# Side-chain changes in a minibinder for a Salinibacter ruber XRE-family regulator

A protein surface rich in glutamine, threonine and charged side chains is already well served by water. A binder that covers it must replace the hydrogen bonds it displaces and accommodate the charges it approaches. This is the problem posed by a largely helical site on a transcriptional regulator with an XRE-family helix-turn-helix domain from Salinibacter ruber. All structures and binding effects described here come from computation, and none has been measured at the bench.

Target sequence: MTKSDLADRVREVRTEQGLTQQEVADRLGKTIQAVSKAENYTPKDGMTGFRITILEELTGEEVRGPLYEMD

Starting binder: MIKVNVEISEDTEVVAGFYTDGDVLFYSSIYFENGKIEAILVIDPDVSEEMRKKAEKLFELVSKKLKELGAKTLEELYENAKKLSEKAEKILNN

Structure prediction before any mutation:
Amino acid sequence: MTKSDLADRVREVRTEQGLTQQEVADRLGKTIQAVSKAENYTPKDGMTGFRITILEELTGEEVRGPLYEMD
Amino acid sequence: MIKVNVEISEDTEVVAGFYTDGDVLFYSSIYFENGKIEAILVIDPDVSEEMRKKAEKLFELVSKKLKELGAKTLEELYENAKKLSEKAEKILNN
């Protein structure tokens, strides 16, 4: 799984659950733009940990496996 | 109605998010790189072409002004970005 794939997965899980970015932000105690950043990959954005946190919170499952910089 | 929120993220950058109905339309990250102010714009893929053009135009004006004003610290950059983003918010809602 690439880091870009991880960002796409965050958006997919959130939208599949019918949640707004604000609702995710409120649940995690973060800002709405932080959630938007997590869903929109940019190189070296430092968001990998937060993307994992969102996924684990929304799915209840542990994120496993290596992550690669490649798109 | 479009709202804006501006914050310092990770003590490294200023992030201004423009949102409506609980979802971000676009955001900008503004930071120091090699002693210079740099900015990027990220637009939600689902916004209208009209909104995309507005976001791009406002981003160009705001980023140019931020670079003209300059800043020595992230806190100064934040204060300048917040003031300009509040003006952009008013423009977007007119």

The 94-residue minibinder meets the target with four strands and adjoining loops. The target presents R11, R14, Q21, Q22, I32, Q33, A34, S36, K37 and E39 on helices, and T20, T31, N40 and T42 on loops. Changes are always made in the binder, and each mutant is compared with the parent sequence, the best design up to that point.

## S9→E/D23→N

S9, on strand 1, has no steady target contact, while D23, on strand 3, forms a salt bridge with target R14 and touches T20 and the Q21 backbone. With both replaced, computed binding goes up, and this mutant becomes the parent sequence. E9 hydrogen-bonds to target T31, taking over from binder E7, and N23 keeps the aspartate's partners, with a neutral hydrogen bond to R14. Glutamate's longer reach may help, but neither change can be credited alone.

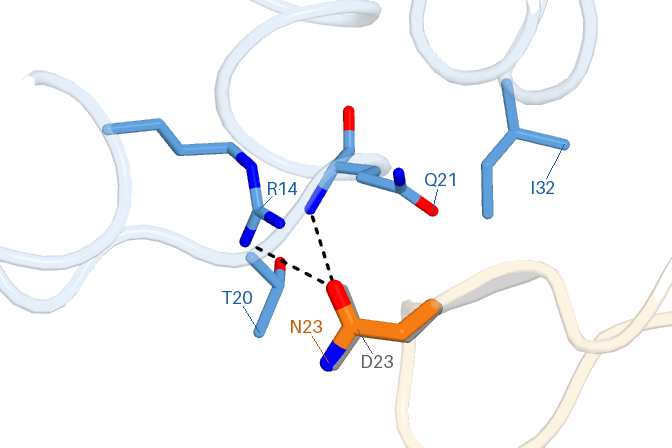
D23→N near target R14, T20, Q21 and I32, with the old side chain gray, the new one orange and target residues blue. Throughout, dashed lines are the polar contacts of just the one model drawn; some don't hold up in repeat predictions, and the text doesn't count them.

## E7→L/V42→F

E7, on strand 1, lies against target T31, and V42, on strand 4, against N40. The mutant is a far poorer predicted binder and is set aside. It yields no reliable bound structure, so one can only suggest that leucine, phenylalanine or both fit badly against these polar loop residues.

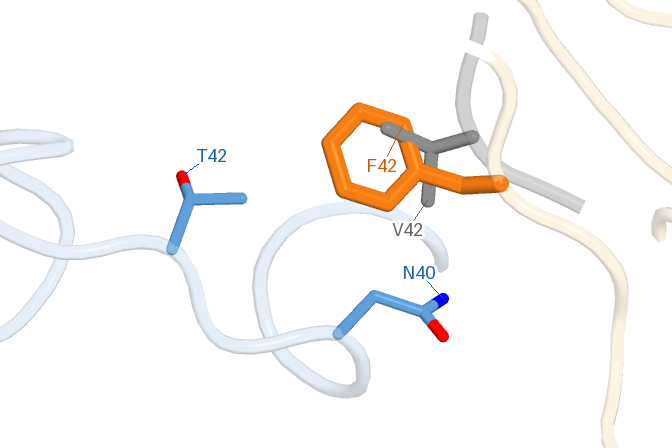
V42→F beside target N40 and T42.

## N23→D/S29→T

N23 contacts target R14, T20 and Q21, while S29, also on strand 3, only grazes K37. Computed binding goes down, and neither change is kept. D23 restores the salt bridge to R14, T29 stays peripheral, and binder E9 pairs with K37. These contacts do not explain the decline, but added salt bridges evidently do not guarantee a better prediction.

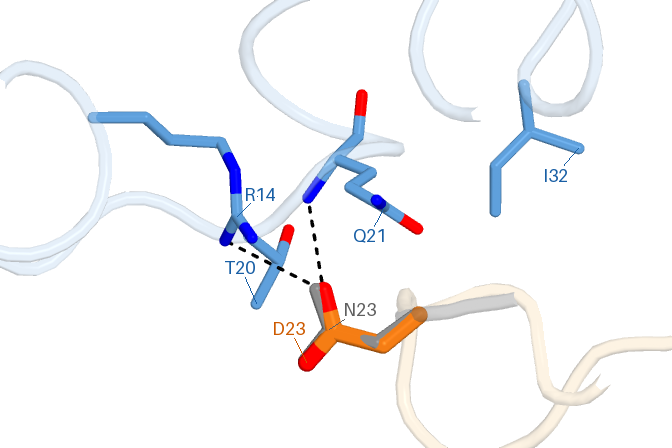
N23→D with target R14, T20, Q21 and I32.

## Y27→F

Y27, on strand 3, rests against target S36 and K37. Without its hydroxyl, the design is predicted to bind much more weakly, so tyrosine stays. F27 touches the same residues, although binder E7 loses contact with T31. The hydroxyl may suit these polar surroundings, but no hydrogen bond from it to the target is modelled, and the size of the loss is unexplained.

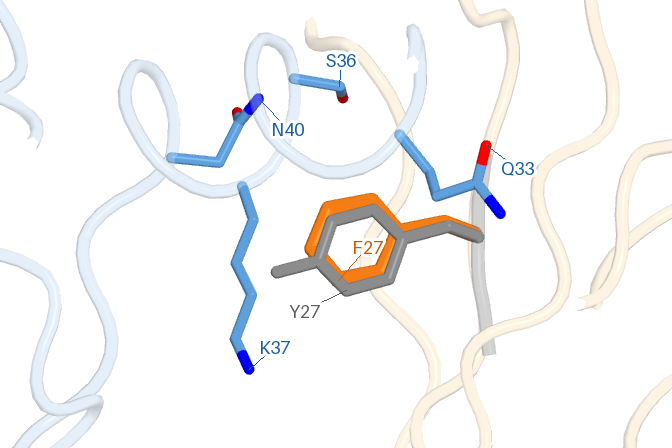
Y27→F among target Q33, S36, K37 and N40.

## E13→N

E13, on strand 2, forms a salt bridge with target K37. The asparagine mutant is a poorer predicted binder and is dropped. Short and neutral, N13 hardly reaches the lysine. Binder E9 leaves its T31 hydrogen bond to E7 and pairs with K37 instead, while binder V15 loses its backbone bond to Q33. The rearrangement seems an inadequate substitute for a carboxylate at position 13.

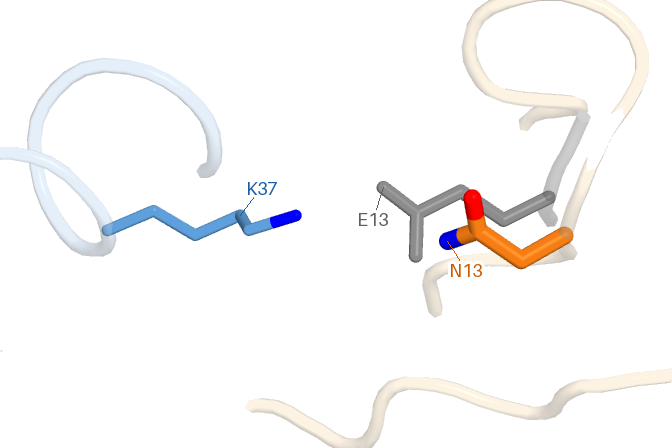
E13→N next to target K37.

## V42→N/I43→V

On strand 4, V42 sits against target N40, which I43 just brushes. Computed binding goes down, leaving the parent sequence unchanged. N42 only skims N40 and T42, V43 has no steady contact, and binder N5 loses its packing against Q33. Looser contact with the target loop is a plausible cause, though the two changes cannot be separated.

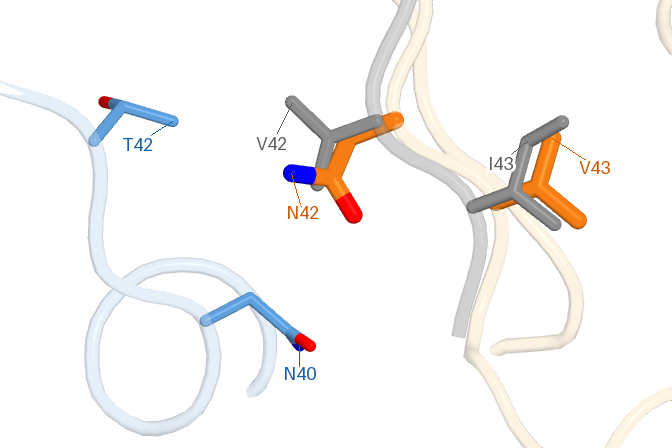
V42→N/I43→V near target N40 and T42.

## V15→T

V15, on strand 2, leans on target Q33 and hydrogen-bonds to it through the backbone. The threonine mutant is predicted to bind more tightly and becomes the parent sequence. T15 retains these contacts and adds a side-chain hydrogen bond to Q33, against which binder Y27 now also rests. Threonine has nearly the shape of valine, so it probably satisfies the glutamine without disturbing the fit.

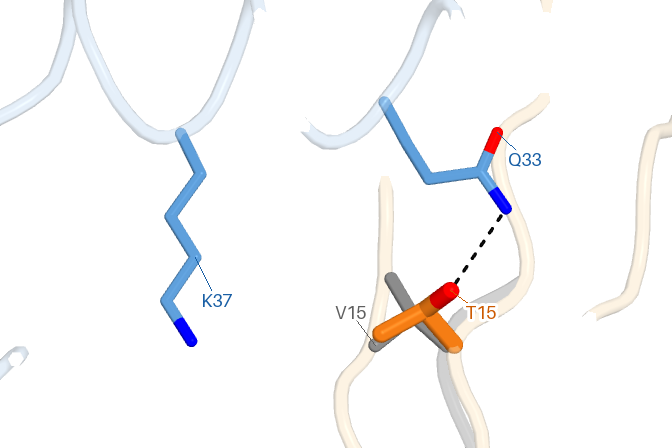
V15→T with target Q33 and K37.

## E9→I/A16→N

E9 touches and hydrogen-bonds to target T31, while A16, on strand 2, is only marginally in contact with Q33. Computed binding goes down sharply, and the mutant is discarded. I9 lies against K37, N16 remains marginal, and binder E7 resumes its contact with Q33 and its bond to T31. A nonpolar residue may be ill placed beside the lysine, but asparagine could equally be unsettling its strand.

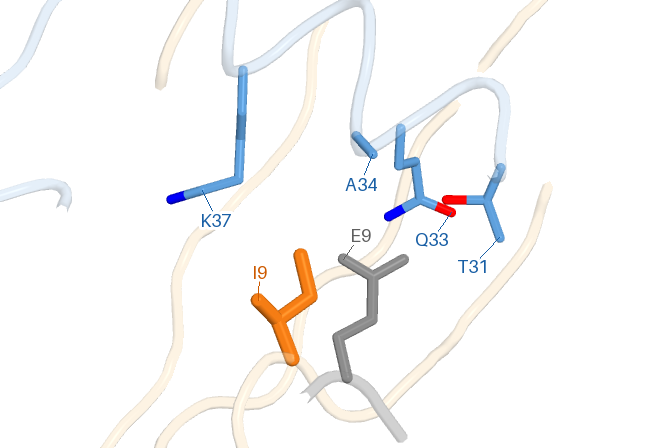
E9→I amid target T31, Q33, A34 and K37.

## D21→E/Y27→T

The loop residue D21 grazes target T20, whereas Y27 spans Q33, S36 and K37. This mutant is predicted to bind more weakly and is not retained. E21 is as peripheral as the aspartate, and T27 reaches only Q33. Lost coverage of the helix is the likelier cause, although it is not isolated. Contact area cannot be the whole story, since phenylalanine kept its contacts and suffered a larger predicted loss.

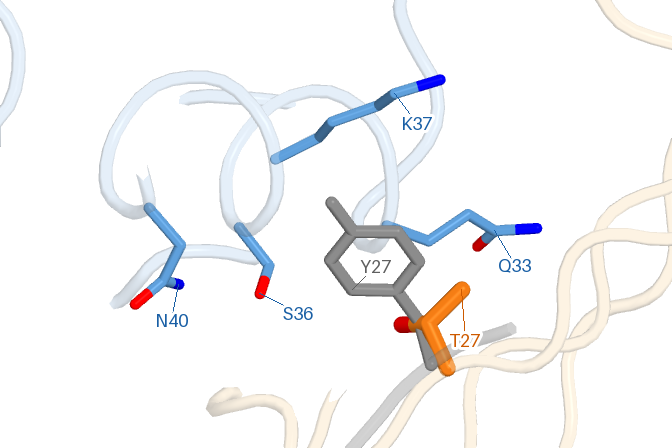
Y27→T facing target Q33, S36, K37 and N40.

## Y19→K/V24→P

Y19, on strand 2, and V24, on strand 3, both cover target I32; V24 also touches S36 and makes a backbone hydrogen bond to Q21. The result is a much poorer predicted binder with no dependable bound structure, and the parent sequence stands. Proline lacks a backbone NH and tends to distort strands, while lysine brings charge to a nonpolar contact. Either could be responsible.

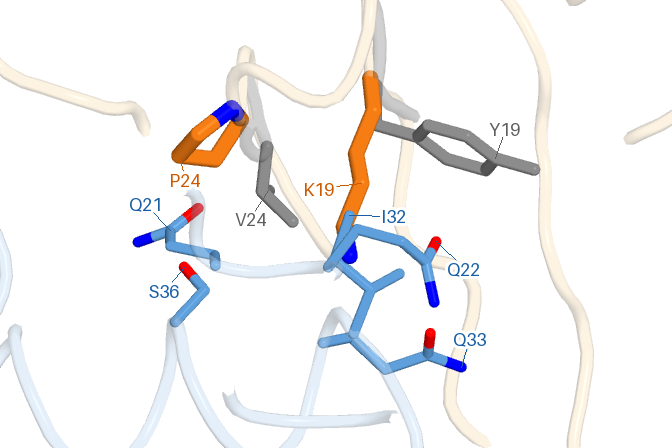
V24→P/Y19→K laid onto the parent sequence's pose, with target Q21, Q22, I32, Q33 and S36.

## N23→E

N23 touches target T20 and hydrogen-bonds to R14 and the Q21 backbone. With glutamate here, computed binding is essentially unchanged, and asparagine is kept. E23 forms a salt bridge with R14, preserves the other contacts and also lies against Q21. The cost of taking the charges out of water may offset what their pairing gains.

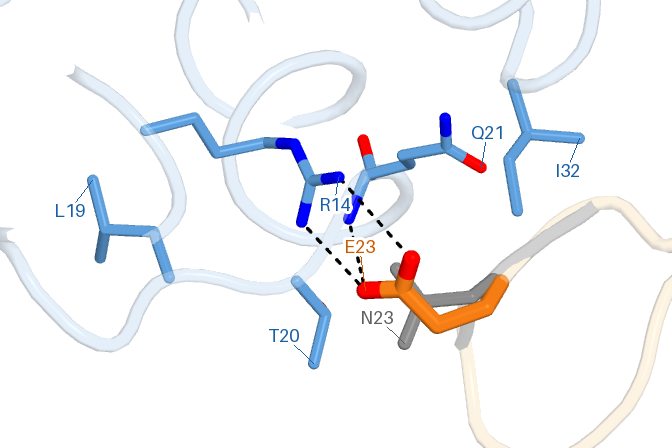
N23→E with target R14, L19, T20, Q21 and I32.

## E13→K

This change reverses the charge of E13, the salt-bridge partner of target K37. The mutant is predicted to bind far more weakly and is rejected. K13 places a positive charge close to K37, and binder E9 again abandons T31 for the target lysine. Repulsion added to a lost attraction would explain why this costs more than neutral asparagine.

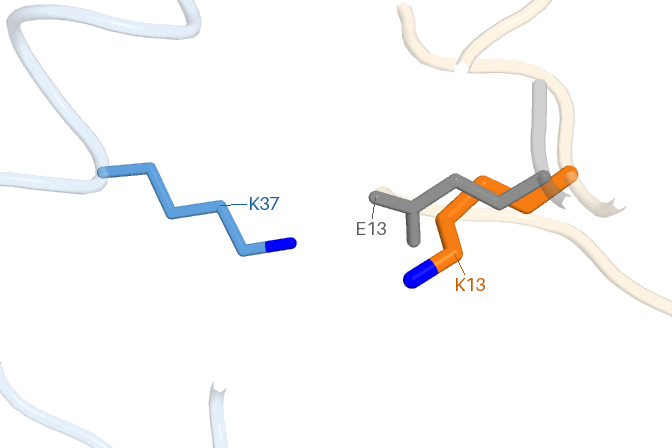
E13→K beside target K37.

## N23→Y

An aromatic ring replaces the amide of N23, which contacts target R14, T20 and Q21. The mutant is about as good a predicted binder as the parent sequence and does not replace it. Y23 gives up the hydrogen bonds and lies against T20 and Q21, suggesting that surface contact can stand in for polar bonding here.

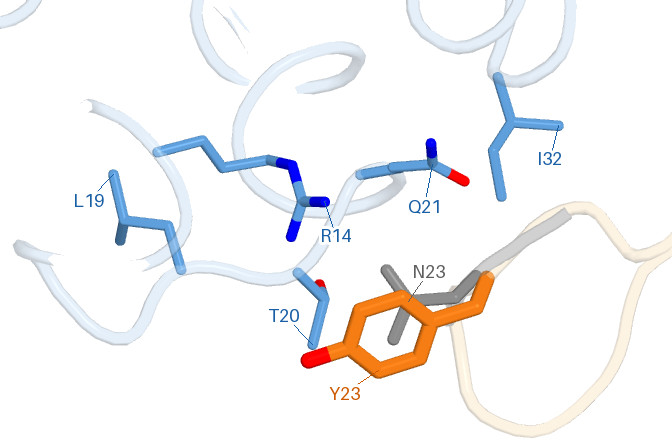
N23→Y near target R14, L19, T20, Q21 and I32.

## D44→E

D44, in the loop after strand 4, forms a salt bridge with target R11. Lengthening it by a methylene group gives a better predicted binder, which becomes the parent sequence. E44 keeps the bridge and gains hydrogen bonds to target Q21, S36 and N40. The extra reach appears to seat the carboxylate among donors that outweigh the nearby negative charge of target E39.

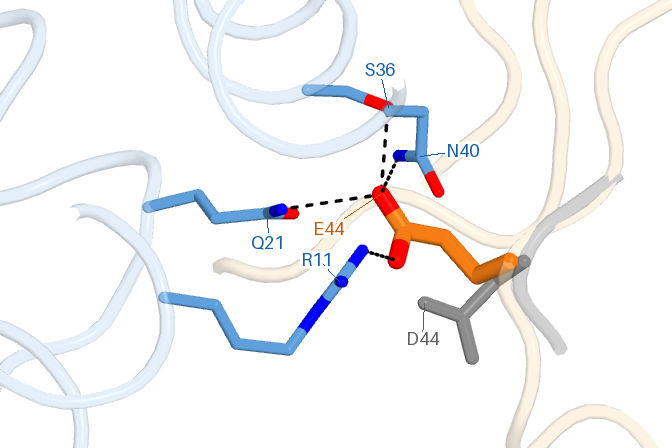
D44→E with target R11, Q21, S36 and N40.

## Y19→F/E44→M

Y19 covers target I32, and E44 bonds to R11, Q21, S36 and N40. Computed binding goes down steeply, so both residues stay as they were. F19 still covers I32, but M44 merely touches N40. Binder V42 and P45 lose contact with N40 and R11 respectively, although T15 regains a backbone bond to Q33 that had lapsed. Loss of the carboxylate's network is the probable cause, but the missing tyrosine hydroxyl may contribute.

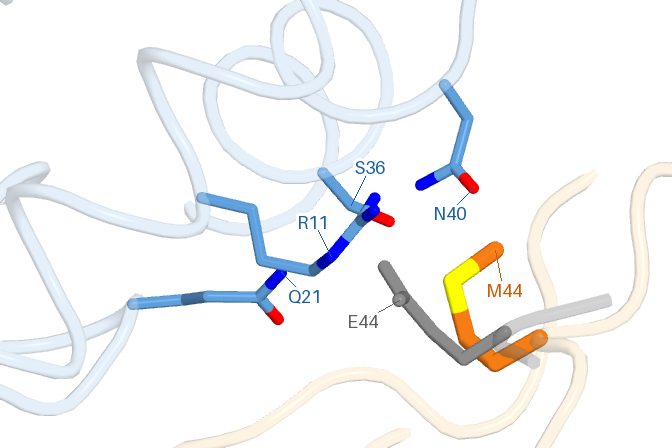
E44→M among target R11, Q21, S36 and N40.

## N5→Y

N5, on strand 1, lies against target Q33 and hydrogen-bonds to it through both backbone and side chain. The tyrosine mutant is a far poorer predicted binder and is not carried forward. Y5 touches I32 and Q33 without those bonds. Binder T15 also loses its side-chain bond to Q33, E7 leaves T31, and E9 shifts from T31 to Q33 and K37. The bulky ring seems to disrupt the polar arrangement around the glutamine.

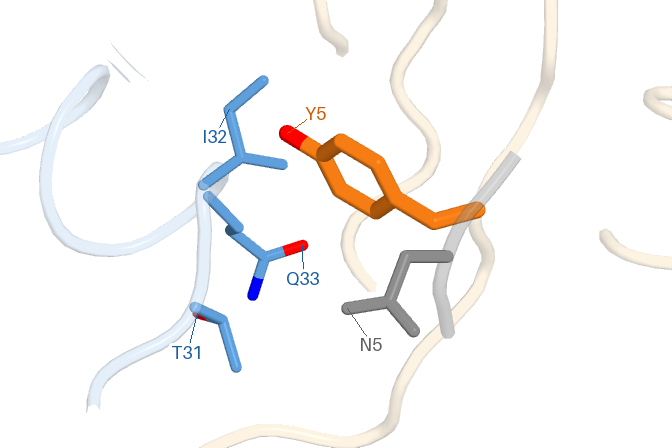
N5→Y against target T31, I32 and Q33.

## N23→Y in the E44 background

In the current parent sequence, N23 touches target T20 and bonds to the Q21 backbone, but no longer to R14. Computed binding holds roughly level with tyrosine, and asparagine remains. Y23 again rests on T20 and Q21, supporting the view that this position accepts varied chemistry.

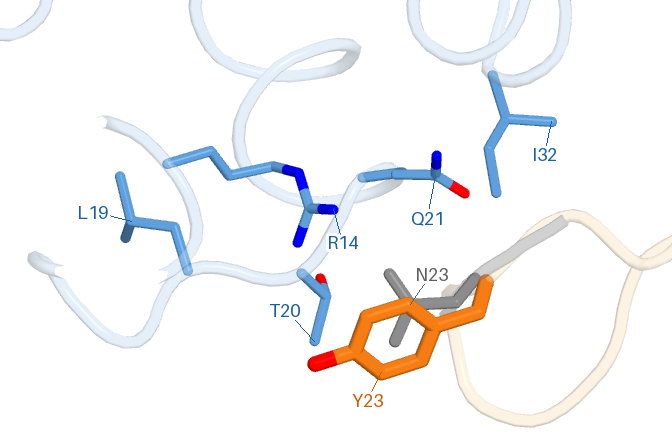
N23→Y in the E44 background, with target R14, L19, T20, Q21 and I32.

## V42→A

V42 contacts target N40 from strand 4. Trimmed to alanine, the design is predicted to bind more weakly, and valine is retained. A42 has no steady target contact, and binder N5 loses its packing on Q33, as in the N42 mutant. Valine's compact, branched shape may both meet N40 and steady the sheet.

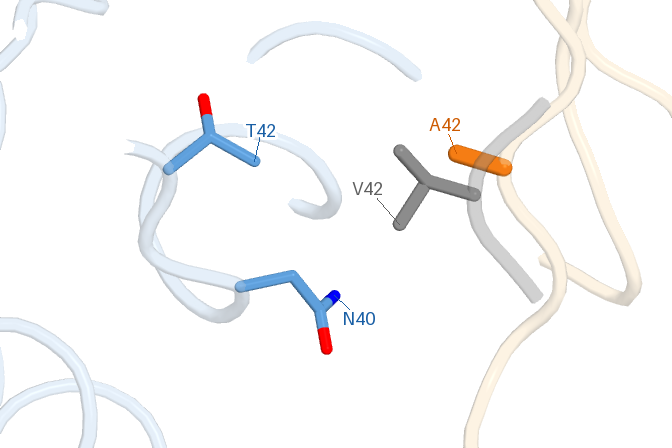
V42→A near target N40 and T42.

## What the target asks of a binder

The best design carries S9→E/V15→T/D23→N/D44→E. It is a far better predicted binder than the starting design, and its interface is modelled with confidence.

Final binder: MIKVNVEIEEDTEVTAGFYTDGNVLFYSSIYFENGKIEAILVIEPDVSEEMRKKAEKLFELVSKKLKELGAKTLEELYENAKKLSEKAEKILNN

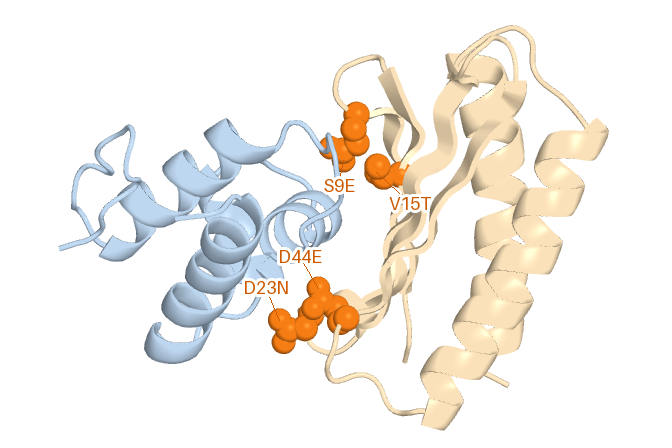
The final complex, with the target pale blue, the binder pale orange and side chains that differ from the start as orange spheres.

The predictions favor polar side chains of the right length and charge. Target Q33 is best met by small hydrogen-bonding residues, binder N5 and T15. Target K37 calls for a carboxylate at binder position 13, and the cluster of R11, Q21, S36 and N40 for glutamate at position 44. Binder Y27 covers target Q33, S36 and K37, with phenylalanine an inadequate substitute, and V42 suits target N40 better than alanine does.

The evidence is less direct for binder E7 and E9 at target T31, and for binder Y19 and V24 over target I32, since these were changed only in pairs. Binder G22, whose backbone bonds to target Q21 and Q22, and P45, against R11, are untested. Position 23 is permissive, with asparagine, glutamate and tyrosine predicted to perform alike.

The predictions argue against a neutral or, especially, a positive residue at position 13, a bulky ring at position 5, and loss of the hydroxyl at position 27. More tentatively, they disfavor proline at position 24 and nonpolar replacements for the glutamates at positions 7, 9 and 44.